# Edits to a minibinder against a Duganella immunity protein

The target is the NTF2 fold immunity protein domain-containing protein from Duganella sp. Root198D2, or possibly one domain of it.

Target sequence: MATTETMLGNAKAVATEFFHEMTEWEKWCAEFDVNRSSEETHELRLTRLEAIFNNYLTAKALKHKQSRYEFLDFEMPPEFSHGISSVEPAEGGKVWVYKPTGMMNGRARFLMESEDGTWKVAFREDDVANTGKWRKALDL

Starting binder sequence: VRDIYDLRFSPDFHERVDPDILRRHLERLRDFYERRRDDPVARAALQDIDYMMRVLRGIRSSDSREFFILLHYFRRFLRLTYPFFEDHLDE

Here is the predicted structure of the unmutated complex.
Amino acid sequence: MATTETMLGNAKAVATEFFHEMTEWEKWCAEFDVNRSSEETHELRLTRLEAIFNNYLTAKALKHKQSRYEFLDFEMPPEFSHGISSVEPAEGGKVWVYKPTGMMNGRARFLMESEDGTWKVAFREDDVANTGKWRKALDL
Amino acid sequence: VRDIYDLRFSPDFHERVDPDILRRHLERLRDFYERRRDDPVARAALQDIDYMMRVLRGIRSSDSREFFILLHYFRRFLRLTYPFFEDHLDE
Repeated sequence: MATTETMLGNAKAVATEFFHEMTEWEKWCAEFDVNRSSEETHELRLTRLEAIFNNYLTAKALKHKQSRYEFLDFEMPPEFSHGISSVEPAEGGKVWVYKPTGMMNGRARFLMESEDGTWKVAFREDDVANTGKWRKALDL
Repeated sequence: VRDIYDLRFSPDFHERVDPDILRRHLERLRDFYERRRDDPVARAALQDIDYMMRVLRGIRSSDSREFFILLHYFRRFLRLTYPFFEDHLDE
């Protein structure tokens, strides 16, 4: 069994890669949609987002990502560009990865799970105004 | 205020909101949250509303990249604050 420090480090590394890919996706989306989108632009955004999610999300999470695909929301400056603020063990050998949301002094935390020996993103929770109250996010 | 929050899922969001409409929405949201200033979620929301209103003052047209980015920020704000709004529907 890996040590707690090794487990946290490995999960953090995958989350860092995921956040980087999402950041680059957000930047890329902003280049295409100055005031409107075309059908072609929507499909390009969707295709690239699907590729990121297929690489980084658990199988279960992939089945429940509907709102992100439907709206293809992104921010500038990118929401995912905010660095990891902390990492801690979660129940069942899982890992919480925390980052600021960049809005309302909020925090997000991402549950990382090992799936067939590979760390994956399972879901996200938000503490919208940093009050200590977490809620499950509808999307990533 | 509910009409404003219904926008968070609208596929034609950018077509339905121009700078004057956004300003009015932000003013109505500010009034909503000002009445609830003793709640830390409302205070945080007010800070972001002030931020968006400041950015909006620099917007010269609905076709600008800056306005488009602001609209995405606004929609994210609505999605993040909706649980608070929903909890206060009876007030």

All structures and binding changes described here are computed predictions, unconfirmed by measurement.

## Design 1

Carrying Asp3 to Glu and Tyr51 to Arg, the binder probably binds more strongly than the starting design. Binder position 3, in helix 1, stays out of steady contact. In helix 3, Arg51 hydrogen-bonds to the backbone of target Gly102, where tyrosine made no lasting contact. Binder Arg76 also gains a salt bridge to target Asp73. These bonds may help, although neither edit is isolated. Both are carried forward into the baseline, the best design so far, on which each later design is built.

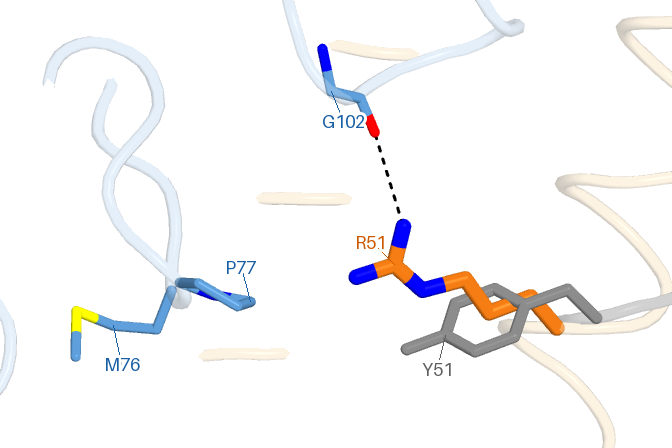
Tyr51 to Arg near target Met76, Pro77 and Gly102, with the old side chain gray, the new one orange and target residues blue. The close-ups each come from a single predicted structure, whose polar contacts are dashed; the text follows the consensus of the predictions, so the two can differ.

## Design 2

Predicted affinity after Ala44 to Glu and Asp48 to Gly is reduced. In helix 3, Glu44 keeps alanine's contact with target Met104 and reaches target Ala129, but Gly48 gives up aspartate's packing and hydrogen bond to the Met104 backbone. The lost bond, a charge beside nonpolar residues or glycine's poor helix propensity could each contribute. The baseline stands.

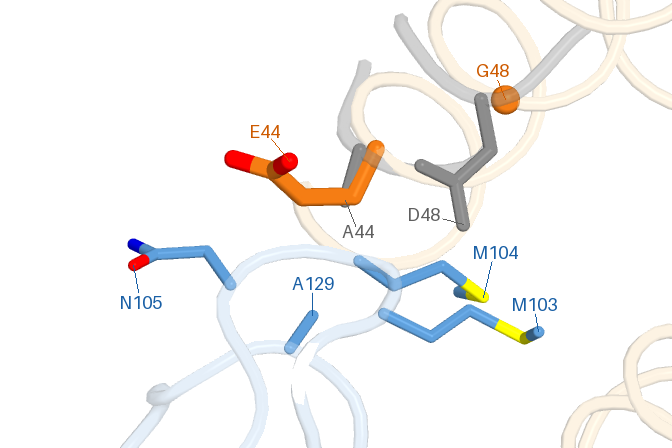
Ala44 to Glu and Asp48 to Gly, with target Met103, Met104, Asn105 and Ala129.

## Design 3

The predicted effect of Ala44 to Leu and Leu80 to Phe on target engagement is a large reduction. In the baseline, binder Ala44 rests on target Met104, and Leu80 in helix 4 on target Met103. The edited binder cannot be placed reliably, so there are no new contacts to interpret. Crowding by the larger side chains is one possibility. Both edits are dropped.

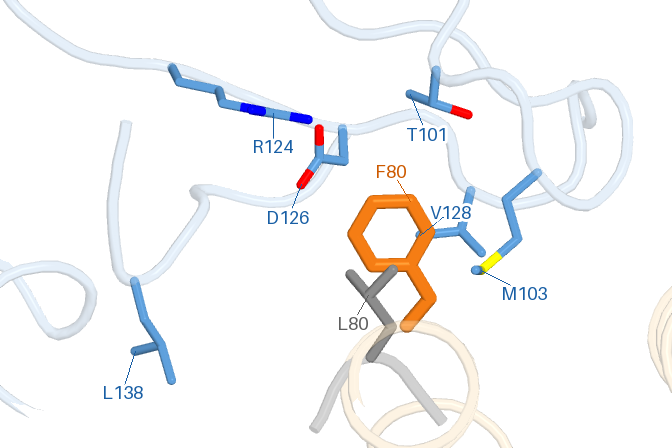
Leu80 to Phe, with target Thr101, Met103, Arg124, Asp126, Val128 and Leu138.

## Design 4

With His72 to Trp and Arg79 to Ile, both in helix 4, binding is probably far weaker than the baseline's. Trp72 keeps histidine's contact with target Phe74 and adds target Asp73. Arg79 had formed salt bridges to target Asp73 and Asp139 and a hydrogen bond to target Ser67, whereas Ile79 only grazes the surface. Leaving these carboxylates without that positive partner is a likely cost. Neither edit is kept.

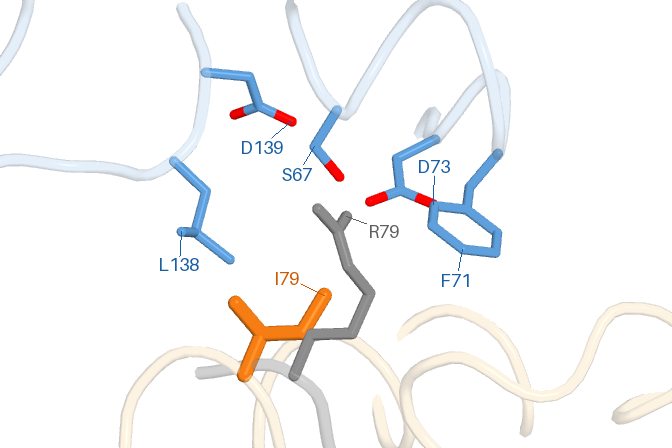
Arg79 to Ile, with target Ser67, Phe71, Asp73, Leu138 and Asp139.

## Design 5

Affinity after Phe9 to Ala and Ala44 to Leu is predicted to fall sharply. Ala9, in helix 1, loses most of phenylalanine's contact with target Phe71. Leu44 lies against target Met104 and Ala129, while nearby binder Pro40 leaves target Thr131. Every enlargement of position 44 so far accompanies a setback, suggesting limited room, though always alongside another edit. The baseline is unchanged.

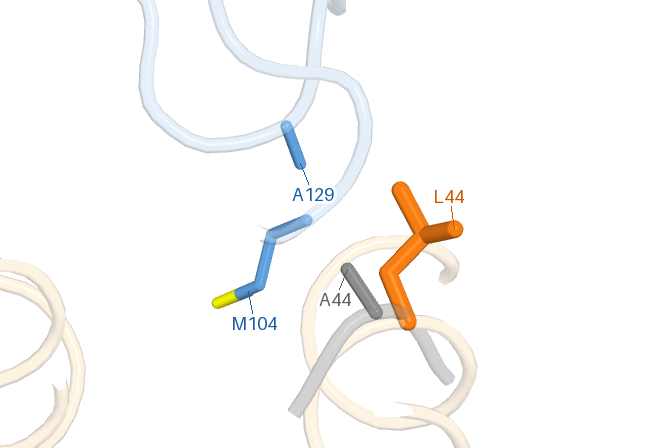
Ala44 to Leu, with target Met104 and Ala129.

## Design 6

Under His72 to Gln and Arg79 to Asp, modelled engagement is far below the baseline's. Gln72 preserves the packing on target Phe74 and hydrogen-bonds to its backbone. Asp79, however, replaces arginine's salt bridges with a negative charge close to target Asp73, which also loses its bridge to binder Arg76. Repulsion plausibly compounds the loss of attraction. The edits are discarded.

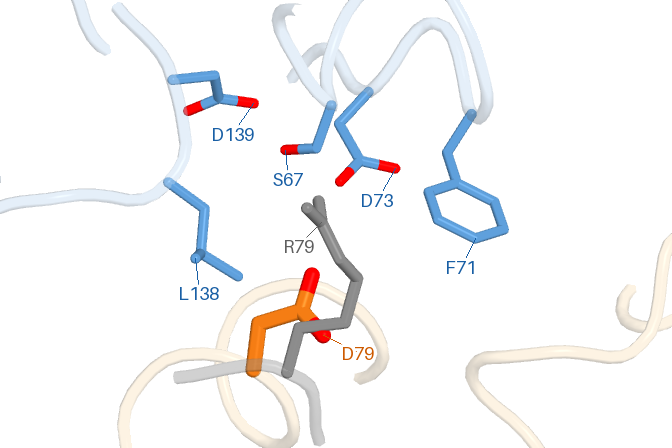
Arg79 to Asp, with target Ser67, Phe71, Asp73, Leu138 and Asp139.

## Design 7

Carrying Asp12 to Arg and Glu15 to Gln, the binder is probably weaker than the baseline. Both original loop residues only brush target Ser38, and neither replacement makes steady contact. Elsewhere, binder Arg76 parts from target Asp73 and binder Ile69 from target Ala30. The slight local changes do not explain the outcome, and the effect may be indirect. The baseline holds.

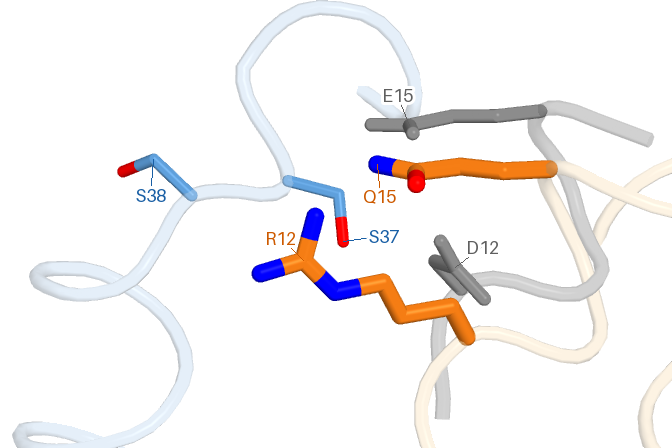
Asp12 to Arg and Glu15 to Gln, with target Ser37 and Ser38.

## Design 8

Predicted affinity after Asp6 to Glu and Phe9 to Leu is improved. Binder position 6, in helix 1, has no lasting target contact either way, and Leu9 touches target Phe71 more lightly than phenylalanine did. The contacts therefore do not account for the gain, although glutamate and leucine both suit helices and might steady the binder. Both edits join the baseline.

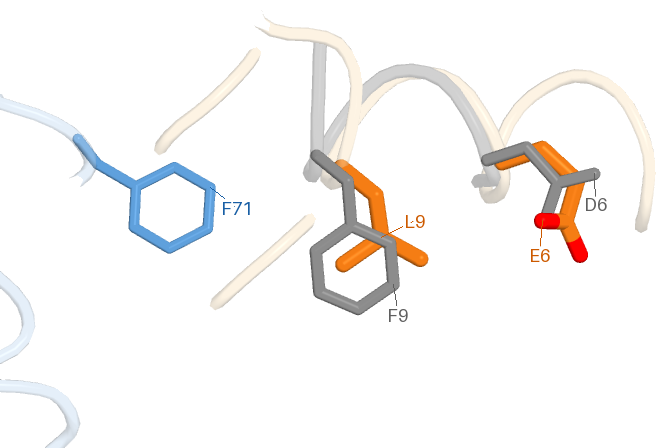
Asp6 to Glu and Phe9 to Leu, with target Phe71.

## Design 9

Arg76 to Phe and Phe77 to His, in helix 4, lower predicted engagement relative to the baseline. Arg76 had formed salt bridges to target Asp73, Glu75, Glu79 and Asp139. Phe76 lies against target Glu75, Glu79, Thr101 and Met103 but cannot pair with their acidic groups. His77 retains target Met103 and loses Met104, and the binder shifts position. Both charge pairing and nonpolar packing appear to suffer, and neither edit is retained.

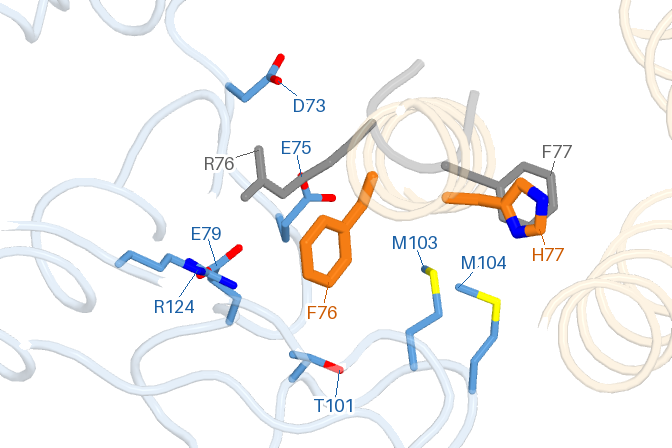
Arg76 to Phe and Phe77 to His, with target Asp73, Glu75, Glu79, Thr101, Met103, Met104 and Arg124.

## Design 10

With Asp48 to Met and Arg65 to Val, the binder probably binds far more weakly than the baseline. Met48 settles against target Met103 and Met104 but lacks aspartate's hydrogen bond to the Met104 backbone. In helix 4, the short Val65 loses arginine's packing and backbone hydrogen bond at target Glu31. Added nonpolar contact apparently cannot replace these polar anchors. The baseline remains.

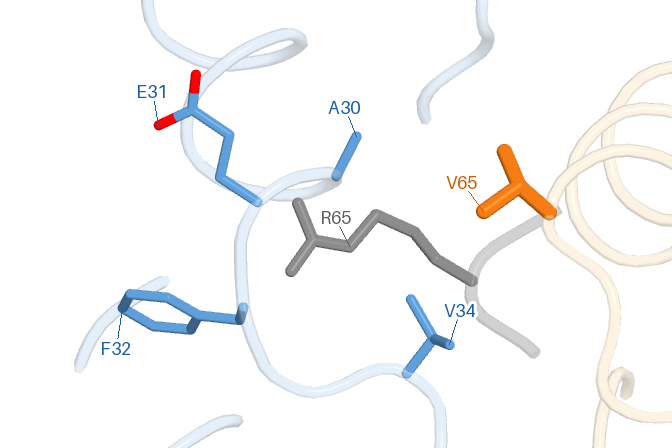
Arg65 to Val, with target Ala30, Glu31, Phe32 and Val34.

## Design 11

Affinity after Tyr73 to Lys and Arg79 to Asp is predicted to be greatly reduced. Lys73, in helix 4, keeps tyrosine's contact with target Met103 and forms a salt bridge to target Glu75, which tyrosine only lay against. Asp79 makes no steady contact, forfeiting arginine's network. Its recurrence from design 6, with a different companion edit, points toward position 79 as the cause. Both edits are dropped.

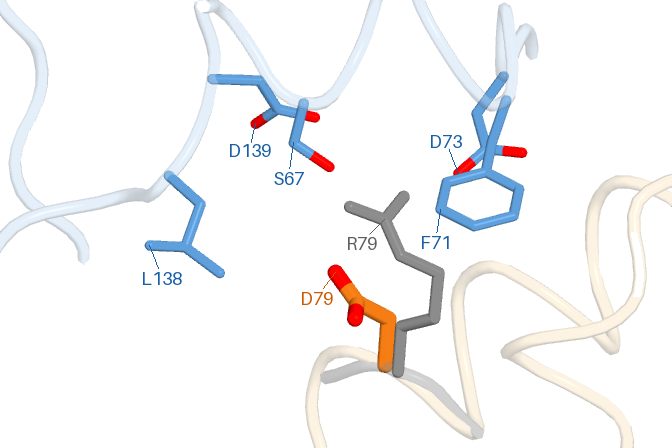
Arg79 to Asp, with target Ser67, Phe71, Asp73, Leu138 and Asp139.

## Design 12

The computed effect of His72 to Val and Arg79 to Tyr on engagement is a steep decline from the baseline. Val72 still meets target Phe74. Tyr79 packs against target Leu138 and Asp139 and hydrogen-bonds to their backbone and the Asp139 side chain, but arginine's salt bridges are gone. Neutral hydrogen bonds seem a poor substitute for positive charge here. Neither edit is kept.

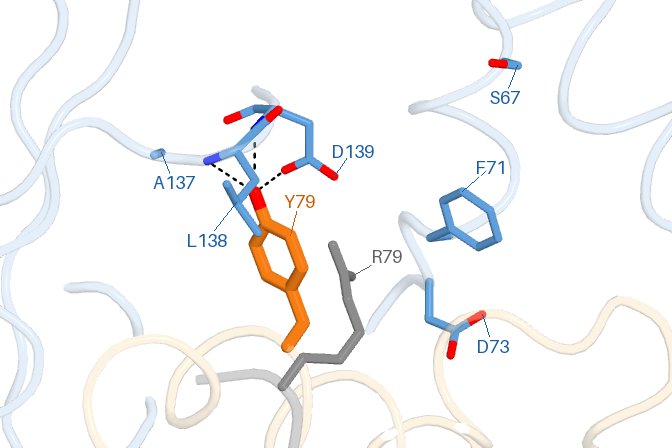
Arg79 to Tyr, with target Ser67, Phe71, Asp73, Ala137, Leu138 and Asp139.

## Design 13

Carrying His72 to Trp and Arg79 to Phe, the binder is probably much weaker than the baseline. Trp72 again adds target Asp73 to its contact with Phe74. Phe79 rests on target Phe71 and Asp73 without arginine's hydrogen bond or salt bridges. Aromatic packing likewise seems unable to replace the charge, although Trp72 may share the cost. The baseline stands.

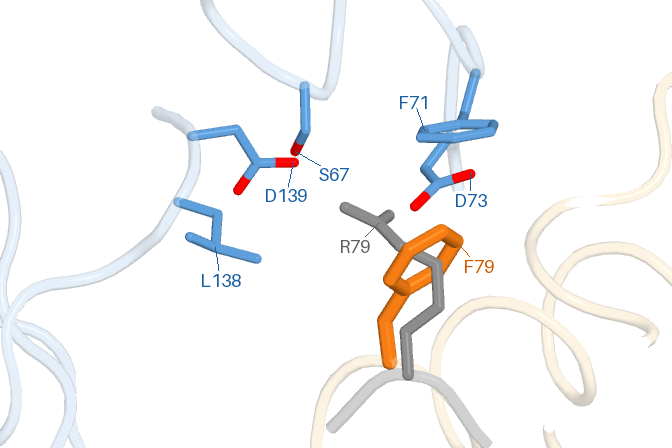
Arg79 to Phe, with target Ser67, Phe71, Asp73, Leu138 and Asp139.

## Design 14

Predicted affinity after Arg51 to Tyr and His72 to Asn is about unchanged. Restoring Tyr51 removes the hydrogen bond to target Gly102. Asn72 keeps the contact with target Phe74, bonds to its backbone and also touches target Asp73. The changes may offset each other, or both may matter little. In this combination, neither Arg51 nor His72 appears essential. The edits are not carried forward.

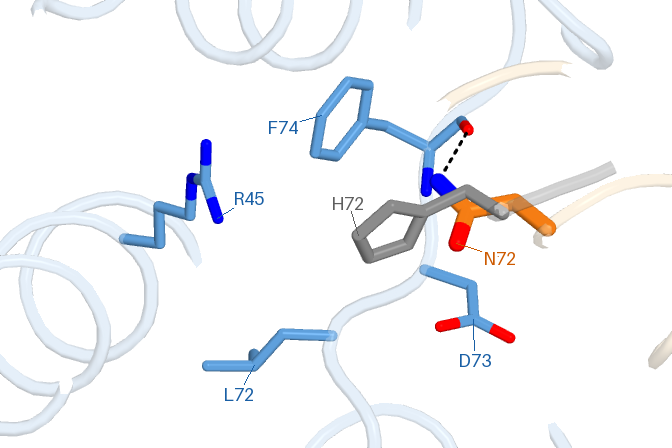
His72 to Asn, with target Arg45, Leu72, Asp73 and Phe74.

## Design 15

Arg51 to Leu and Tyr73 to His reduce modelled engagement relative to the baseline. Leu51 lacks arginine's bond to target Gly102. His73 stays on target Met103 and trades tyrosine's packing on target Glu75 for a hydrogen bond. Binder Asp48 also loses its bond to target Met104. A looser hold on this target loop may explain the decline. Both edits are discarded.

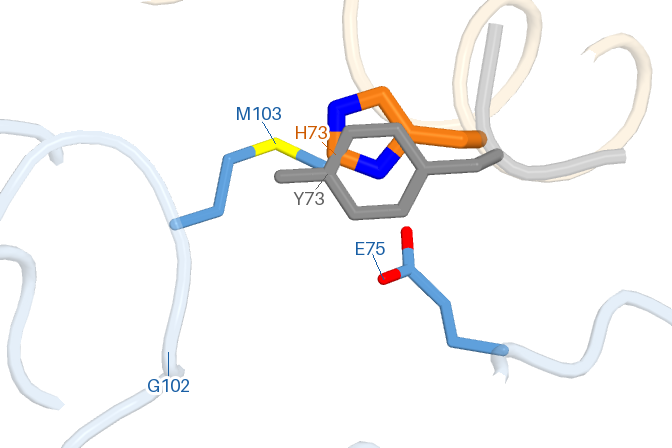
Tyr73 to His, with target Glu75, Gly102 and Met103.

## Design 16

With Arg76 to Glu and Arg79 to Gly, binding is probably far weaker than the baseline's. The salt bridges of both arginines disappear. Glu76 still touches target Met103 but brings negative charge near target Asp73 and Glu75, while Gly79 makes no steady contact. The acidic patch thus likely meets repulsion in place of attraction. The baseline is retained.

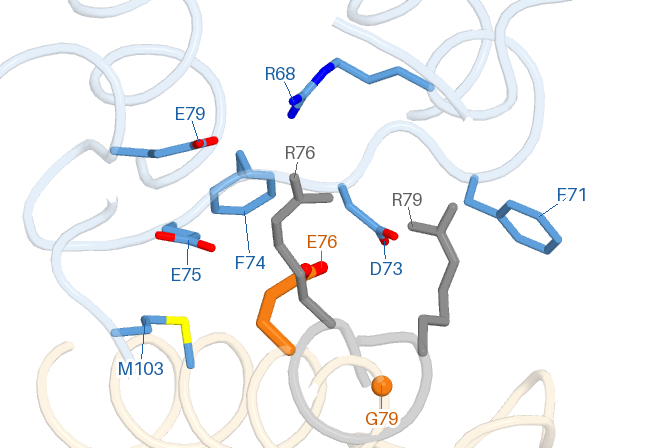
Arg76 to Glu and Arg79 to Gly, with target Arg68, Phe71, Asp73, Phe74, Glu75, Glu79 and Met103.

## Design 17

Affinity after His14 to Tyr and Arg51 to His is expected to drop sharply. Tyr14, at a loop position previously without steady contact, hydrogen-bonds to target Asp73, while His51 loses the bond to target Gly102. Binder Arg65, Phe68 and Ile69 shed some packing. Design 14 tolerates the same losses, so Tyr14 may be disruptive, but the contacts do not explain so large a fall. Neither edit is kept.

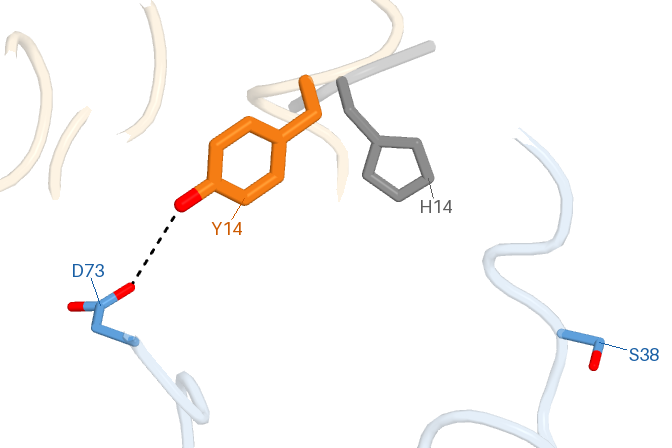
His14 to Tyr, with target Ser38 and Asp73.

## Design 18

The predicted effect of Phe68 to His and Arg76 to His on engagement is a reduction from the baseline. In helix 4, Phe68 had nestled against target Val34, Arg45 and Phe74, whereas His68 meets target Phe32 instead. His76 keeps target Met103 and hydrogen-bonds to target Glu75, but, being shorter and mostly neutral, forms none of arginine's salt bridges. Either loss could contribute, and both edits are dropped.

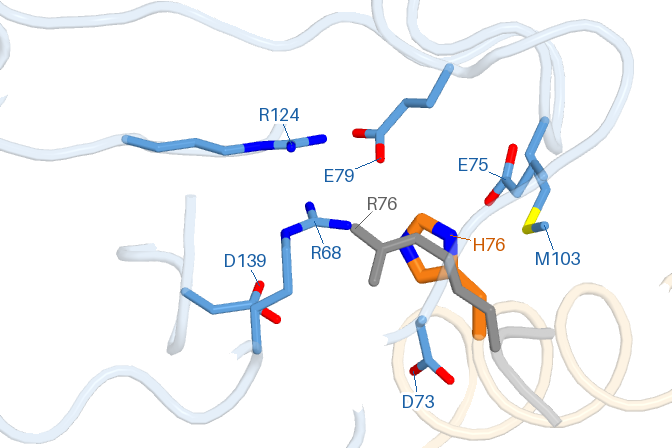
Arg76 to His, with target Arg68, Asp73, Glu75, Glu79, Met103, Arg124 and Asp139.

## Final design and interface preferences

The best overall is design 8, which carries Asp3 to Glu, Asp6 to Glu, Phe9 to Leu and Tyr51 to Arg. It is predicted to bind far better than the starting design, and its modelled interface is well defined.

Final binder sequence: VREIYELRLSPDFHERVDPDILRRHLERLRDFYERRRDDPVARAALQDIDRMMRVLRGIRSSDSREFFILLHYFRRFLRLTYPFFEDHLDE

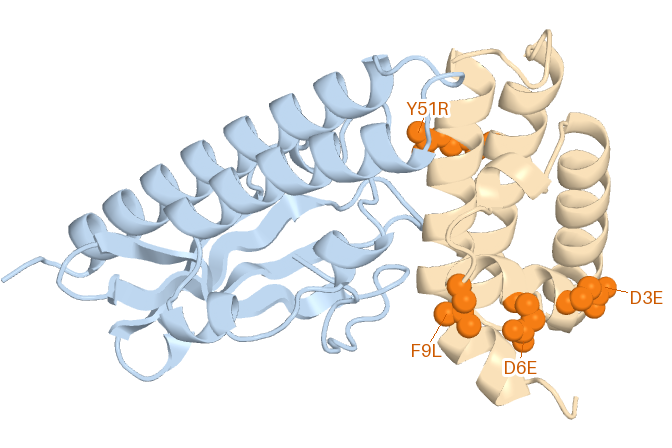
The whole final complex, with the target pale blue, the binder pale orange and side chains that differ from the start as orange spheres.

Binder helices 3 and 4 carry the interface. Because edits come in pairs, preferences at single positions are inferences. The predictions most clearly favor long, positive side chains at binder positions 76 and 79, facing target Asp73, Glu75, Glu79 and Asp139, with binder Arg75 also bridging to Asp73. Every replacement of Arg79 accompanies a large predicted loss, and every replacement of Arg76 a plain or large one.

Around target Met103 and Met104, the predictions favor a small Ala44 and the packing of binder Tyr73, Phe77 and Leu80. Binder Phe68 supplies an aromatic contact by target Phe74. Binder Asp48 and Arg65, and less certainly Arg51, provide hydrogen bonds to the target backbone, while position 72 appears to accept histidine or asparagine.

The predictions disfavor acidic or neutral replacements at positions 76 and 79, added bulk at position 44, and exchanging these charged and polar anchors for extra packing.